Client: What surface of the target does this nanobody cover?

Consultant: A largely helical patch on a regulatory protein from Candidatus Accumulibacter, where hydrophobic side chains lie among arginines and acidic residues. Every structure and binding outcome here comes from computation, not measurement.

Client: The target sequence is MTASERKRAQRTRDRRAAIEAIGDEQNAPLHALLALLRRAETSEPAKRSAERAWAEIGRRYGFVTITK

The starting nanobody is QVQLVESGGGSVQAGGSLRLSCAASGSGSPPKAFGWFRQAPGKEREGVAALIVATGKTYYANSVKGRFTVSLDNAKNTVYLQMNSLKPEDTALYYCAASSDPYALMDSPSDYSYWGQGTQVTVSA

Folding the sequences together gives this model.
């Protein structure tokens, strides 16, 4: 595979991983959570998925969470 | 545009089962997500179940998990809601909804652009 083909394959895997993590962020691998974050500006539902992914990353790795 | 027509509602005793159907038709791009919502008298419309077309993954409100199952028949362009072990608390007008957004989960009705007319489900004690 060329470098271009490897990048396209990676983007495809990332998009699929993001879709599979929707509504199931607690069980998603880190790369899927990151893929959801990258899609936060796509739509309001996508933003909500990204917010859940962000919260899960913080919980999983012990980042400080500001509670409202 | 997408048209949704629900059917299969009715009256049943507690512990019984019903299957709702939602036939989708229309022109343009097919829906990317489907949802079932319900509204009881004097209450807000609430999400019951959702399905993401691309993955086939399904999502349920905690109050219906293990009792309700949503599915899609692509050949018939029809979404189903199988409701088992029905309780009086399940009494409501049930709506089918569709979205062009593959991220639409049932947590907000505003994420769905197309709605059916609703079908009544009544569960007697």
């Amino acid at each position: 595979m060329t470098a271009s083909e490897r990048k396209r394959a990676q983007r495809t895997r990332d998009r699929r991983a993001a879709i599979e993590a929707i509504g199931d962020e607690q069980n998603a691998p880190l790369h899927a959570l990151l893929a959801l974050l990258r899609r936060a500006e796509t739509s309001e539902p996508a933003k909500r998925s990204a917010e859940r992914a962000w919260a899960e990353i913080g919980r999983r790795y012990g980042f400080v969470t500001i509670t409202k | 545009q997408v048209q949704l027509v629900e059917s299969g509602g009715g009256s049943v005793q507690a512990g019984g089962s019903l299957r709702l159907s939602c036939a989708a038709s229309g022109s343009g791009s097919p829906p990317k997500a489907f949802g079932w919502f319900r509204q009881a008298p004097g209450k807000e419309r609430e999400g019951v179940a959702a399905l993401i077309v691309a993955t086939g993954k399904t999502y349920y409100a905690n109050s219906v998990k293990g009792r309700f199952t949503v599915s899609l028949d692509n050949a018939k362009n029809t979404v189903y809601l199988q409701m088992n072990s029905l309780k009086p608390e399940d009494t409501a007008l049930y709506y089918c909804a569709a979205s062009s957004d593959p991220y639409a989960l049932m947590d907000s009705p505003s994420d769905y652009s197309y709605w059916g007319q609703g079908t009544q489900v009544t569960v007697s004690a």

Consultant: Numbering is sequential along each chain, not by an antibody scheme. Each step modifies the incumbent, the best design so far, and is judged against it.

Client: What does binder Ala104 to Tyr do in CDR3?

Consultant: It is predicted to be harmful. Alanine only grazes target Pro45, and with tyrosine the binder cannot be placed reliably. There may be too little room for a ring.

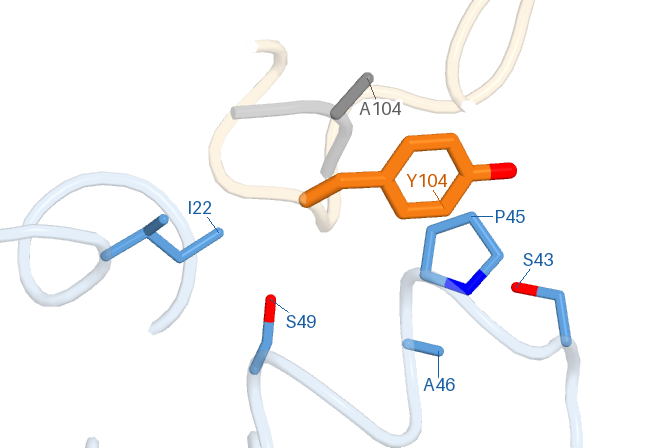
Ala104 to Tyr near target Pro45 and Ala46, with the old side chain gray, the new one orange and target residues blue. Each close-up shows one of several predicted models, with close polar atoms joined by dashes; some don't hold up in repeat predictions, and the text doesn't count them.

Client: And Thr55 to Tyr in CDR2, with Ser108 to Met in CDR3?

Consultant: The pair is predicted to be very helpful and is carried forward. Threonine rests against target Ile19 and Glu20, whereas tyrosine lies against Arg16 and Ile19 and hydrogen-bonds to Arg15. Methionine settles onto target Arg48, which serine only brushes. Binder Ile52 and Tyr103 gain contact with target Ile22 and Ser49 respectively, while binder Asp107 loses its salt bridges to Arg48 and Arg52. Added packing may outweigh that loss, but the credit is shared.

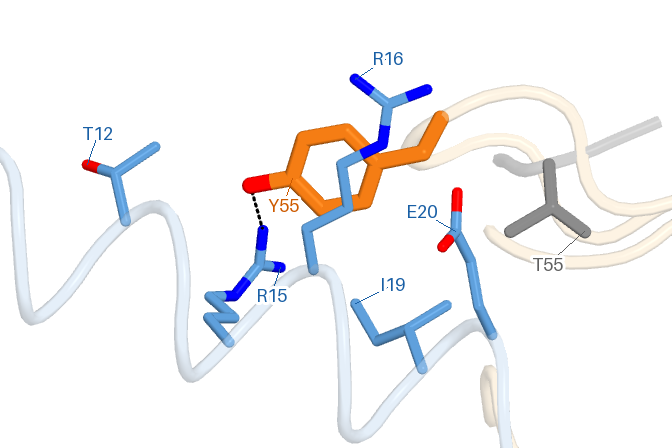
Thr55 to Tyr beside target Arg15, Arg16, Ile19 and Glu20.

Client: What about Phe34 to Leu in CDR1, with Tyr55 to Thr?

Consultant: Very harmful, by prediction. Neither residue at 34 keeps contact with the target. Threonine trades target Arg15 and Arg16 for Glu20, and binder Ile52, Lys57 and Tyr103 lose some packing. The missing ring is a plausible cause, though Leu34 could contribute indirectly.

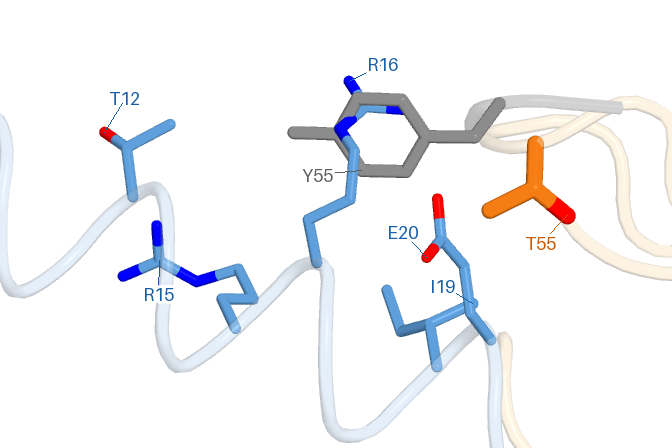
Tyr55 to Thr among target Arg15, Arg16, Ile19 and Glu20.

Client: Lys57 to Trp and Tyr59 to Ile, both in CDR2?

Consultant: Together they are predicted to be very harmful. Lysine forms a salt bridge with target Asp24, and the two original residues hydrogen-bond to the target backbone at Glu20 and Ile22. The variant has no dependable placement, so its contacts are unknown.

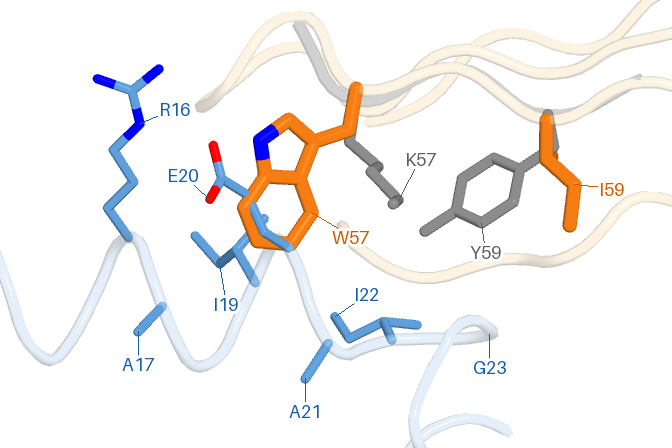
Lys57 to Trp and Tyr59 to Ile, laid onto the earlier design's pose near target Glu20, Ile22 and Gly23.

Client: Tyr55 to Thr, paired with Tyr103 to Phe in CDR3?

Consultant: This too is predicted to be very harmful. Threonine again gives up target Arg15 and Arg16, phenylalanine exchanges target Ser49 for Leu36, and binder Ile52 leaves Ile22. This step cannot separate the two effects.

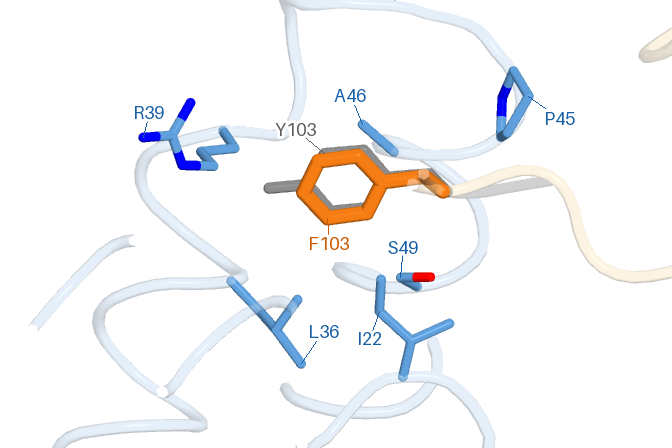
Tyr103 to Phe amid target Ile22, Leu36, Arg39 and Ser49.

Client: Tyr55 to Val, with Asp101 to Gly in CDR3?

Consultant: The combination is predicted to be harmless, about level with the incumbent, which stays. Valine contacts target Ile19 and Glu20, and glycine gives up aspartate's hydrogen bond to target Ser43 and contact with Pro45. A new backbone hydrogen bond between binder Ala54 and target Arg16 may compensate.

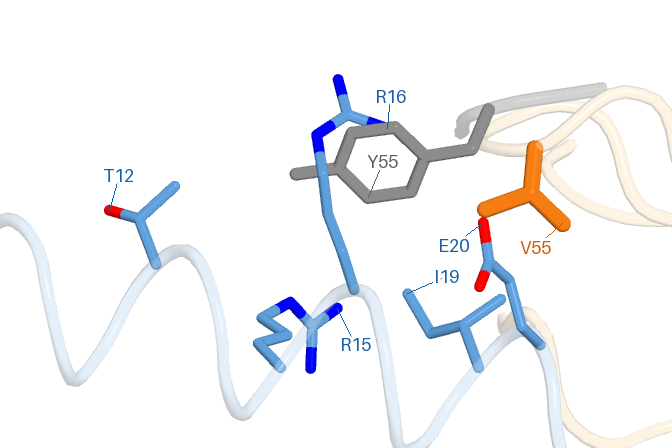
Tyr55 to Val near target Arg16, Ile19 and Glu20.

Client: Ala54 to Lys in CDR2, with Leu105 to Asn in CDR3?

Consultant: They are predicted to be helpful, and both join the incumbent. Alanine skims target Ile19, while lysine sits near Arg15, a like charge and no obvious advantage. Position 105 moves from target Ile22 to Arg52. Binder Tyr103 leaves target Ser49 but gains Ile19, Leu36 and a hydrogen bond to Arg39. That closer fit may explain the benefit, although binder Tyr59 loses its hydrogen bond.

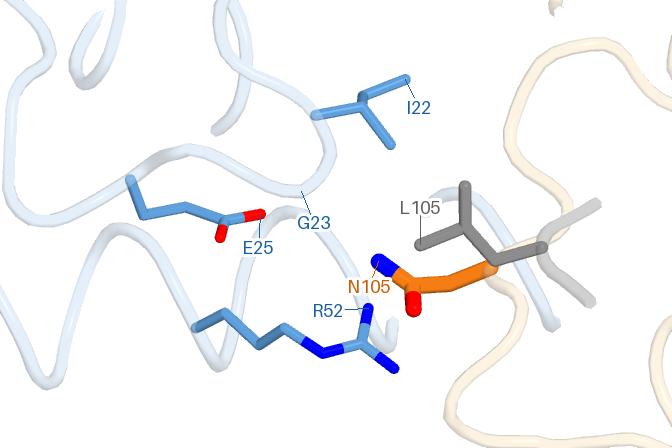
Leu105 to Asn beside target Ile22 and Arg52.

Client: What does Tyr103 to Phe do alone?

Consultant: It is predicted to be very harmful. The ring keeps its packing and adds target Ala18, but loses the hydrogen bond to Arg39. Only the hydroxyl is removed, which suggests that this polar group matters.

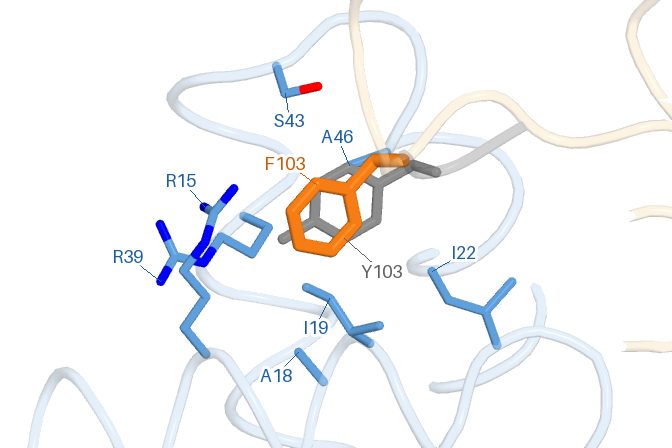
Tyr103 to Phe near target Ala18, Ile19, Ile22 and Arg39.

Client: Tyr55 to Gly?

Consultant: The predicted effect is very harmful. Glycine has no side chain to replace the ring against target Arg16 and Ile19, and no trustworthy complex emerges.

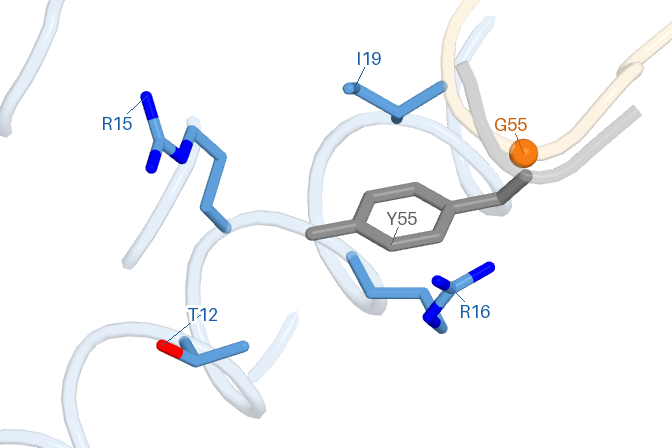
Tyr55 to Gly beside target Arg16 and Ile19.

Client: Tyr55 to Ser?

Consultant: Serine is also predicted to be very harmful, with the binder's position uncertain. A small polar group probably cannot cover target Ile19 as tyrosine does.

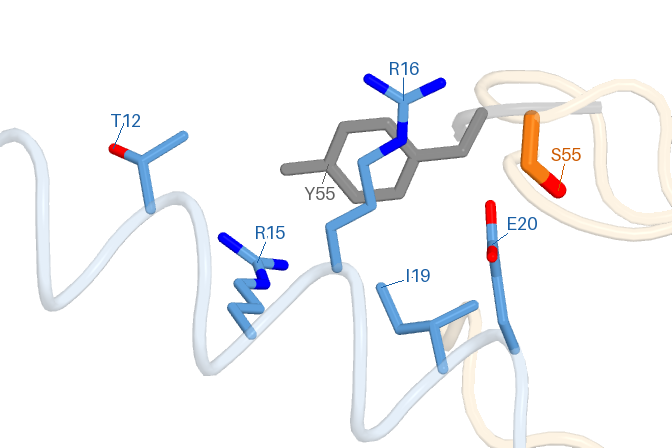
Tyr55 to Ser near target Arg16, Ile19 and Glu20.

Client: How does Ile52 to Phe fare in CDR2?

Consultant: It is predicted to be very harmful. Both side chains meet target Ile19 and Ile22, and binder Asn105 even gains contact with Ile22. The contacts do not explain the drop.

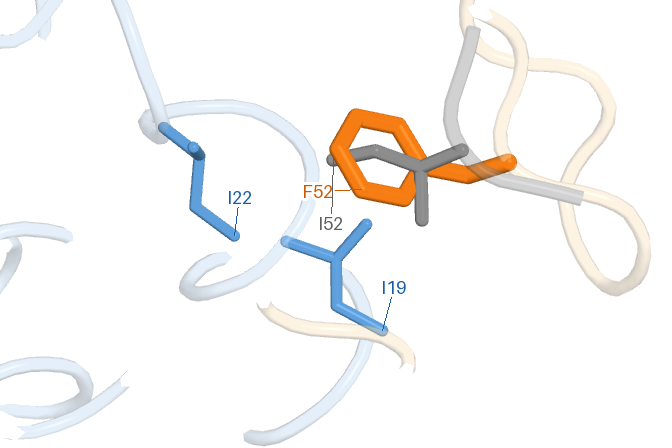
Ile52 to Phe beside target Ile19 and Ile22.

Client: Ile52 to Leu, with Lys57 to Arg?

Consultant: Though conservative, the pair is predicted to be very harmful. Leucine keeps isoleucine's partners. Arginine adds a hydrogen bond to the target backbone at Ile22 but lacks the salt bridge to Asp24. That loss or leucine's different branching could be responsible.

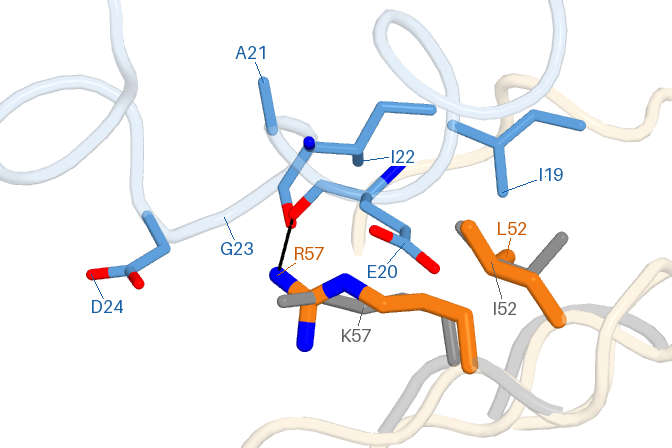
Lys57 to Arg and Ile52 to Leu near target Ile19, Glu20, Ile22 and Asp24.

Client: Lys57 to Ser by itself?

Consultant: Prediction marks it as very harmful. Serine only skims target Arg16 and Glu20, apparently too short for lysine's hydrogen bond and lacking its charge. Binder Ile52 and Tyr59 also lose packing around target Ile22.

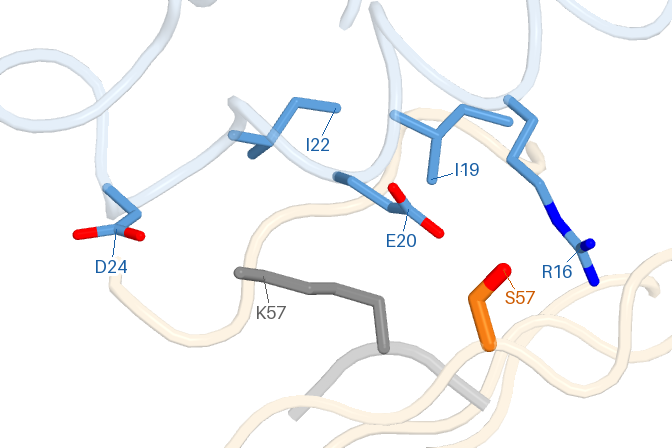
Lys57 to Ser near target Arg16, Glu20 and Asp24.

Client: Tyr103 to Leu?

Consultant: That substitution is predicted to be very harmful, leaving no reliable arrangement. Leucine cannot hydrogen-bond to target Arg39 through its side chain and probably fills less of the space between Ile22, Leu36 and Pro45.

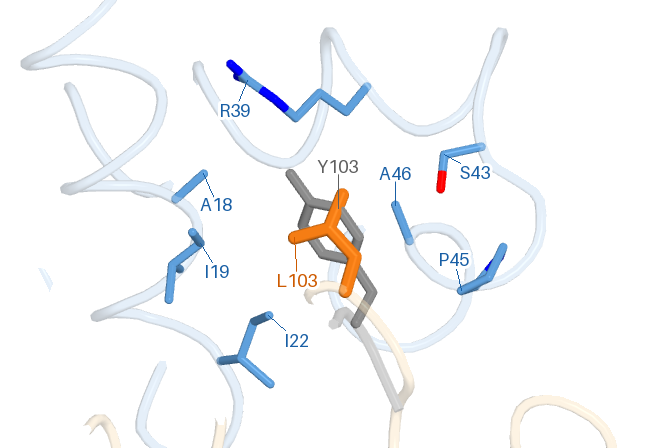
Tyr103 to Leu amid target Ile22, Arg39 and Pro45.

Client: Met108 to Asp?

Consultant: Aspartate is predicted to be helpful and enters the incumbent. Like methionine, it lies against target Arg48, and binder Asn105 gains contact with Ile22. A negative charge plausibly suits this arginine-rich edge, although no new salt bridge appears.

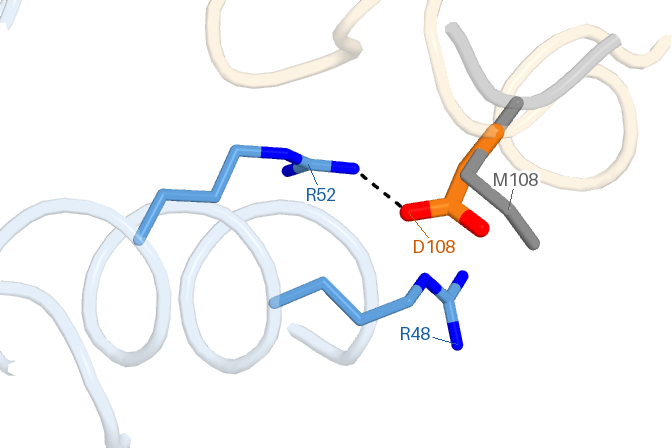
Met108 to Asp beside target Arg48 and Arg52.

Client: Asn105 to Ile?

Consultant: This is predicted to be very harmful. Asparagine nestles against target Ile22 and Arg52, which isoleucine scarcely reaches. Binder Tyr59 and Asp107 regain their hydrogen bond and salt bridges, but binder Tyr103 loses target Ile19, Leu36 and a backbone hydrogen bond with Ser49. The seating of Tyr103 seems to count for more.

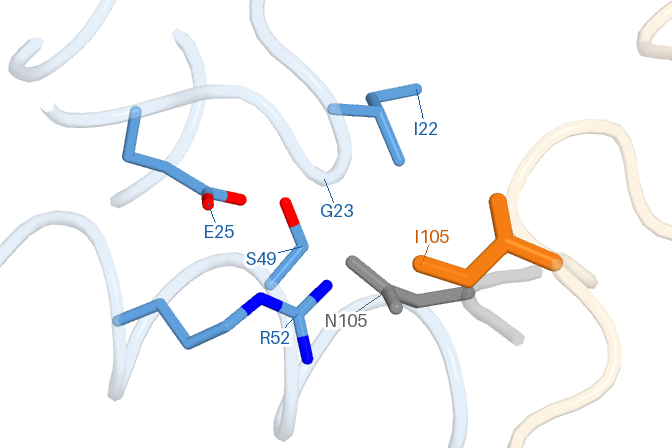
Asn105 to Ile near target Ile22, Ser49 and Arg52.

Client: Tyr59 to Leu?

Consultant: Very harmful, as predicted from the model. Leucine still meets target Ile22 and Gly23, but the binder loses the links from Lys57 to Asp24, Tyr103 to Ser49 and Asn105 to Arg52, while its Asp107 gains a salt bridge to Arg52. The ring may help position its neighbours.

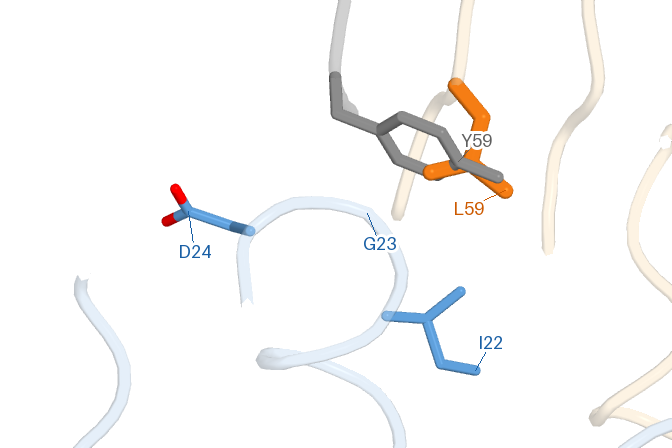
Tyr59 to Leu beside target Ile22, Gly23 and Asp24.

Client: Tyr103 to Phe, with Asn105 to Leu?

Consultant: The two are predicted to be very harmful. Position 103 loses target Ile19 and its hydrogen bonds with Arg39 and Ser49, while position 105 keeps Ile22 but leaves Arg52. Binder Lys57 gains packing on target Asp24 and binder Tyr59 recovers its hydrogen bond, evidently without compensating.

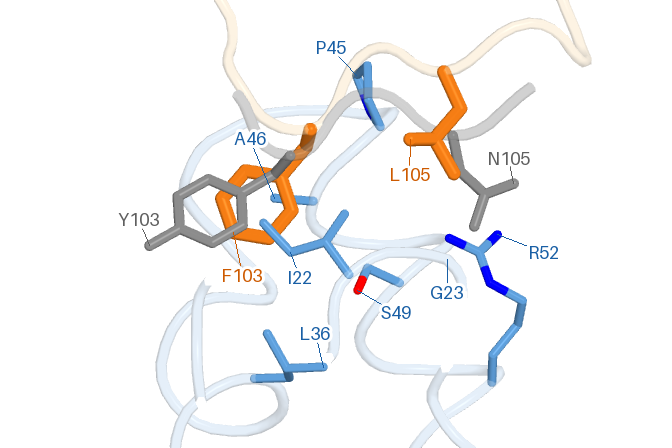
Tyr103 to Phe and Asn105 to Leu among target Ile22, Leu36, Ser49 and Arg52.

Client: Which design is best overall?

Consultant: The one carrying Lys54, Tyr55, Asn105 and Asp108. It is predicted to bind far better than the start, with a confidently modelled interface. Its sequence is QVQLVESGGGSVQAGGSLRLSCAASGSGSPPKAFGWFRQAPGKEREGVAALIVKYGKTYYANSVKGRFTVSLDNAKNTVYLQMNSLKPEDTALYYCAASSDPYANMDDPSDYSYWGQGTQVTVSA

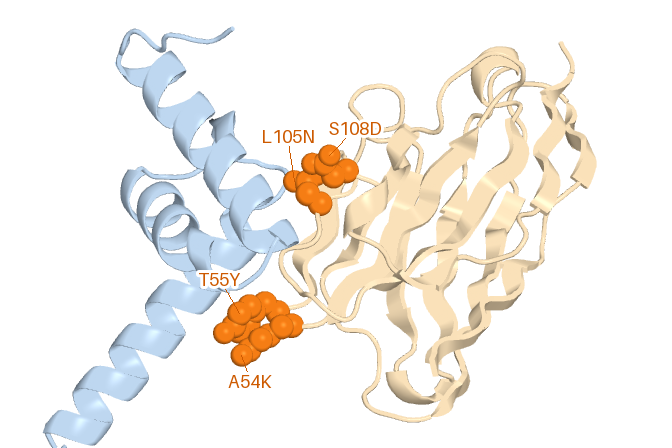
The final complex, target pale blue and binder pale orange, with side chains that differ from the start as orange spheres.

Client: So what does this target want from a binder?

Consultant: The predictions favor covering target Ile19 and Ile22 while pairing with nearby polar groups. In CDR3, that means Tyr103 with both ring and hydroxyl, asparagine at 105 and aspartate at 108 near target Arg48. Binder Asp101 hydrogen-bonds to target Ser43, though it may be dispensable, and binder Asp111 pairs with Arg48.

In CDR2 they favor Ile52, Tyr59, a lysine at 57 reaching target Asp24, and Tyr55, although valine there is tolerated alongside Gly101. They disfavor tyrosine at 104, glycine or serine at 55, serine at 57, and hydrophobic swaps at 52, 59, 103 or 105, even where much of the local packing survives.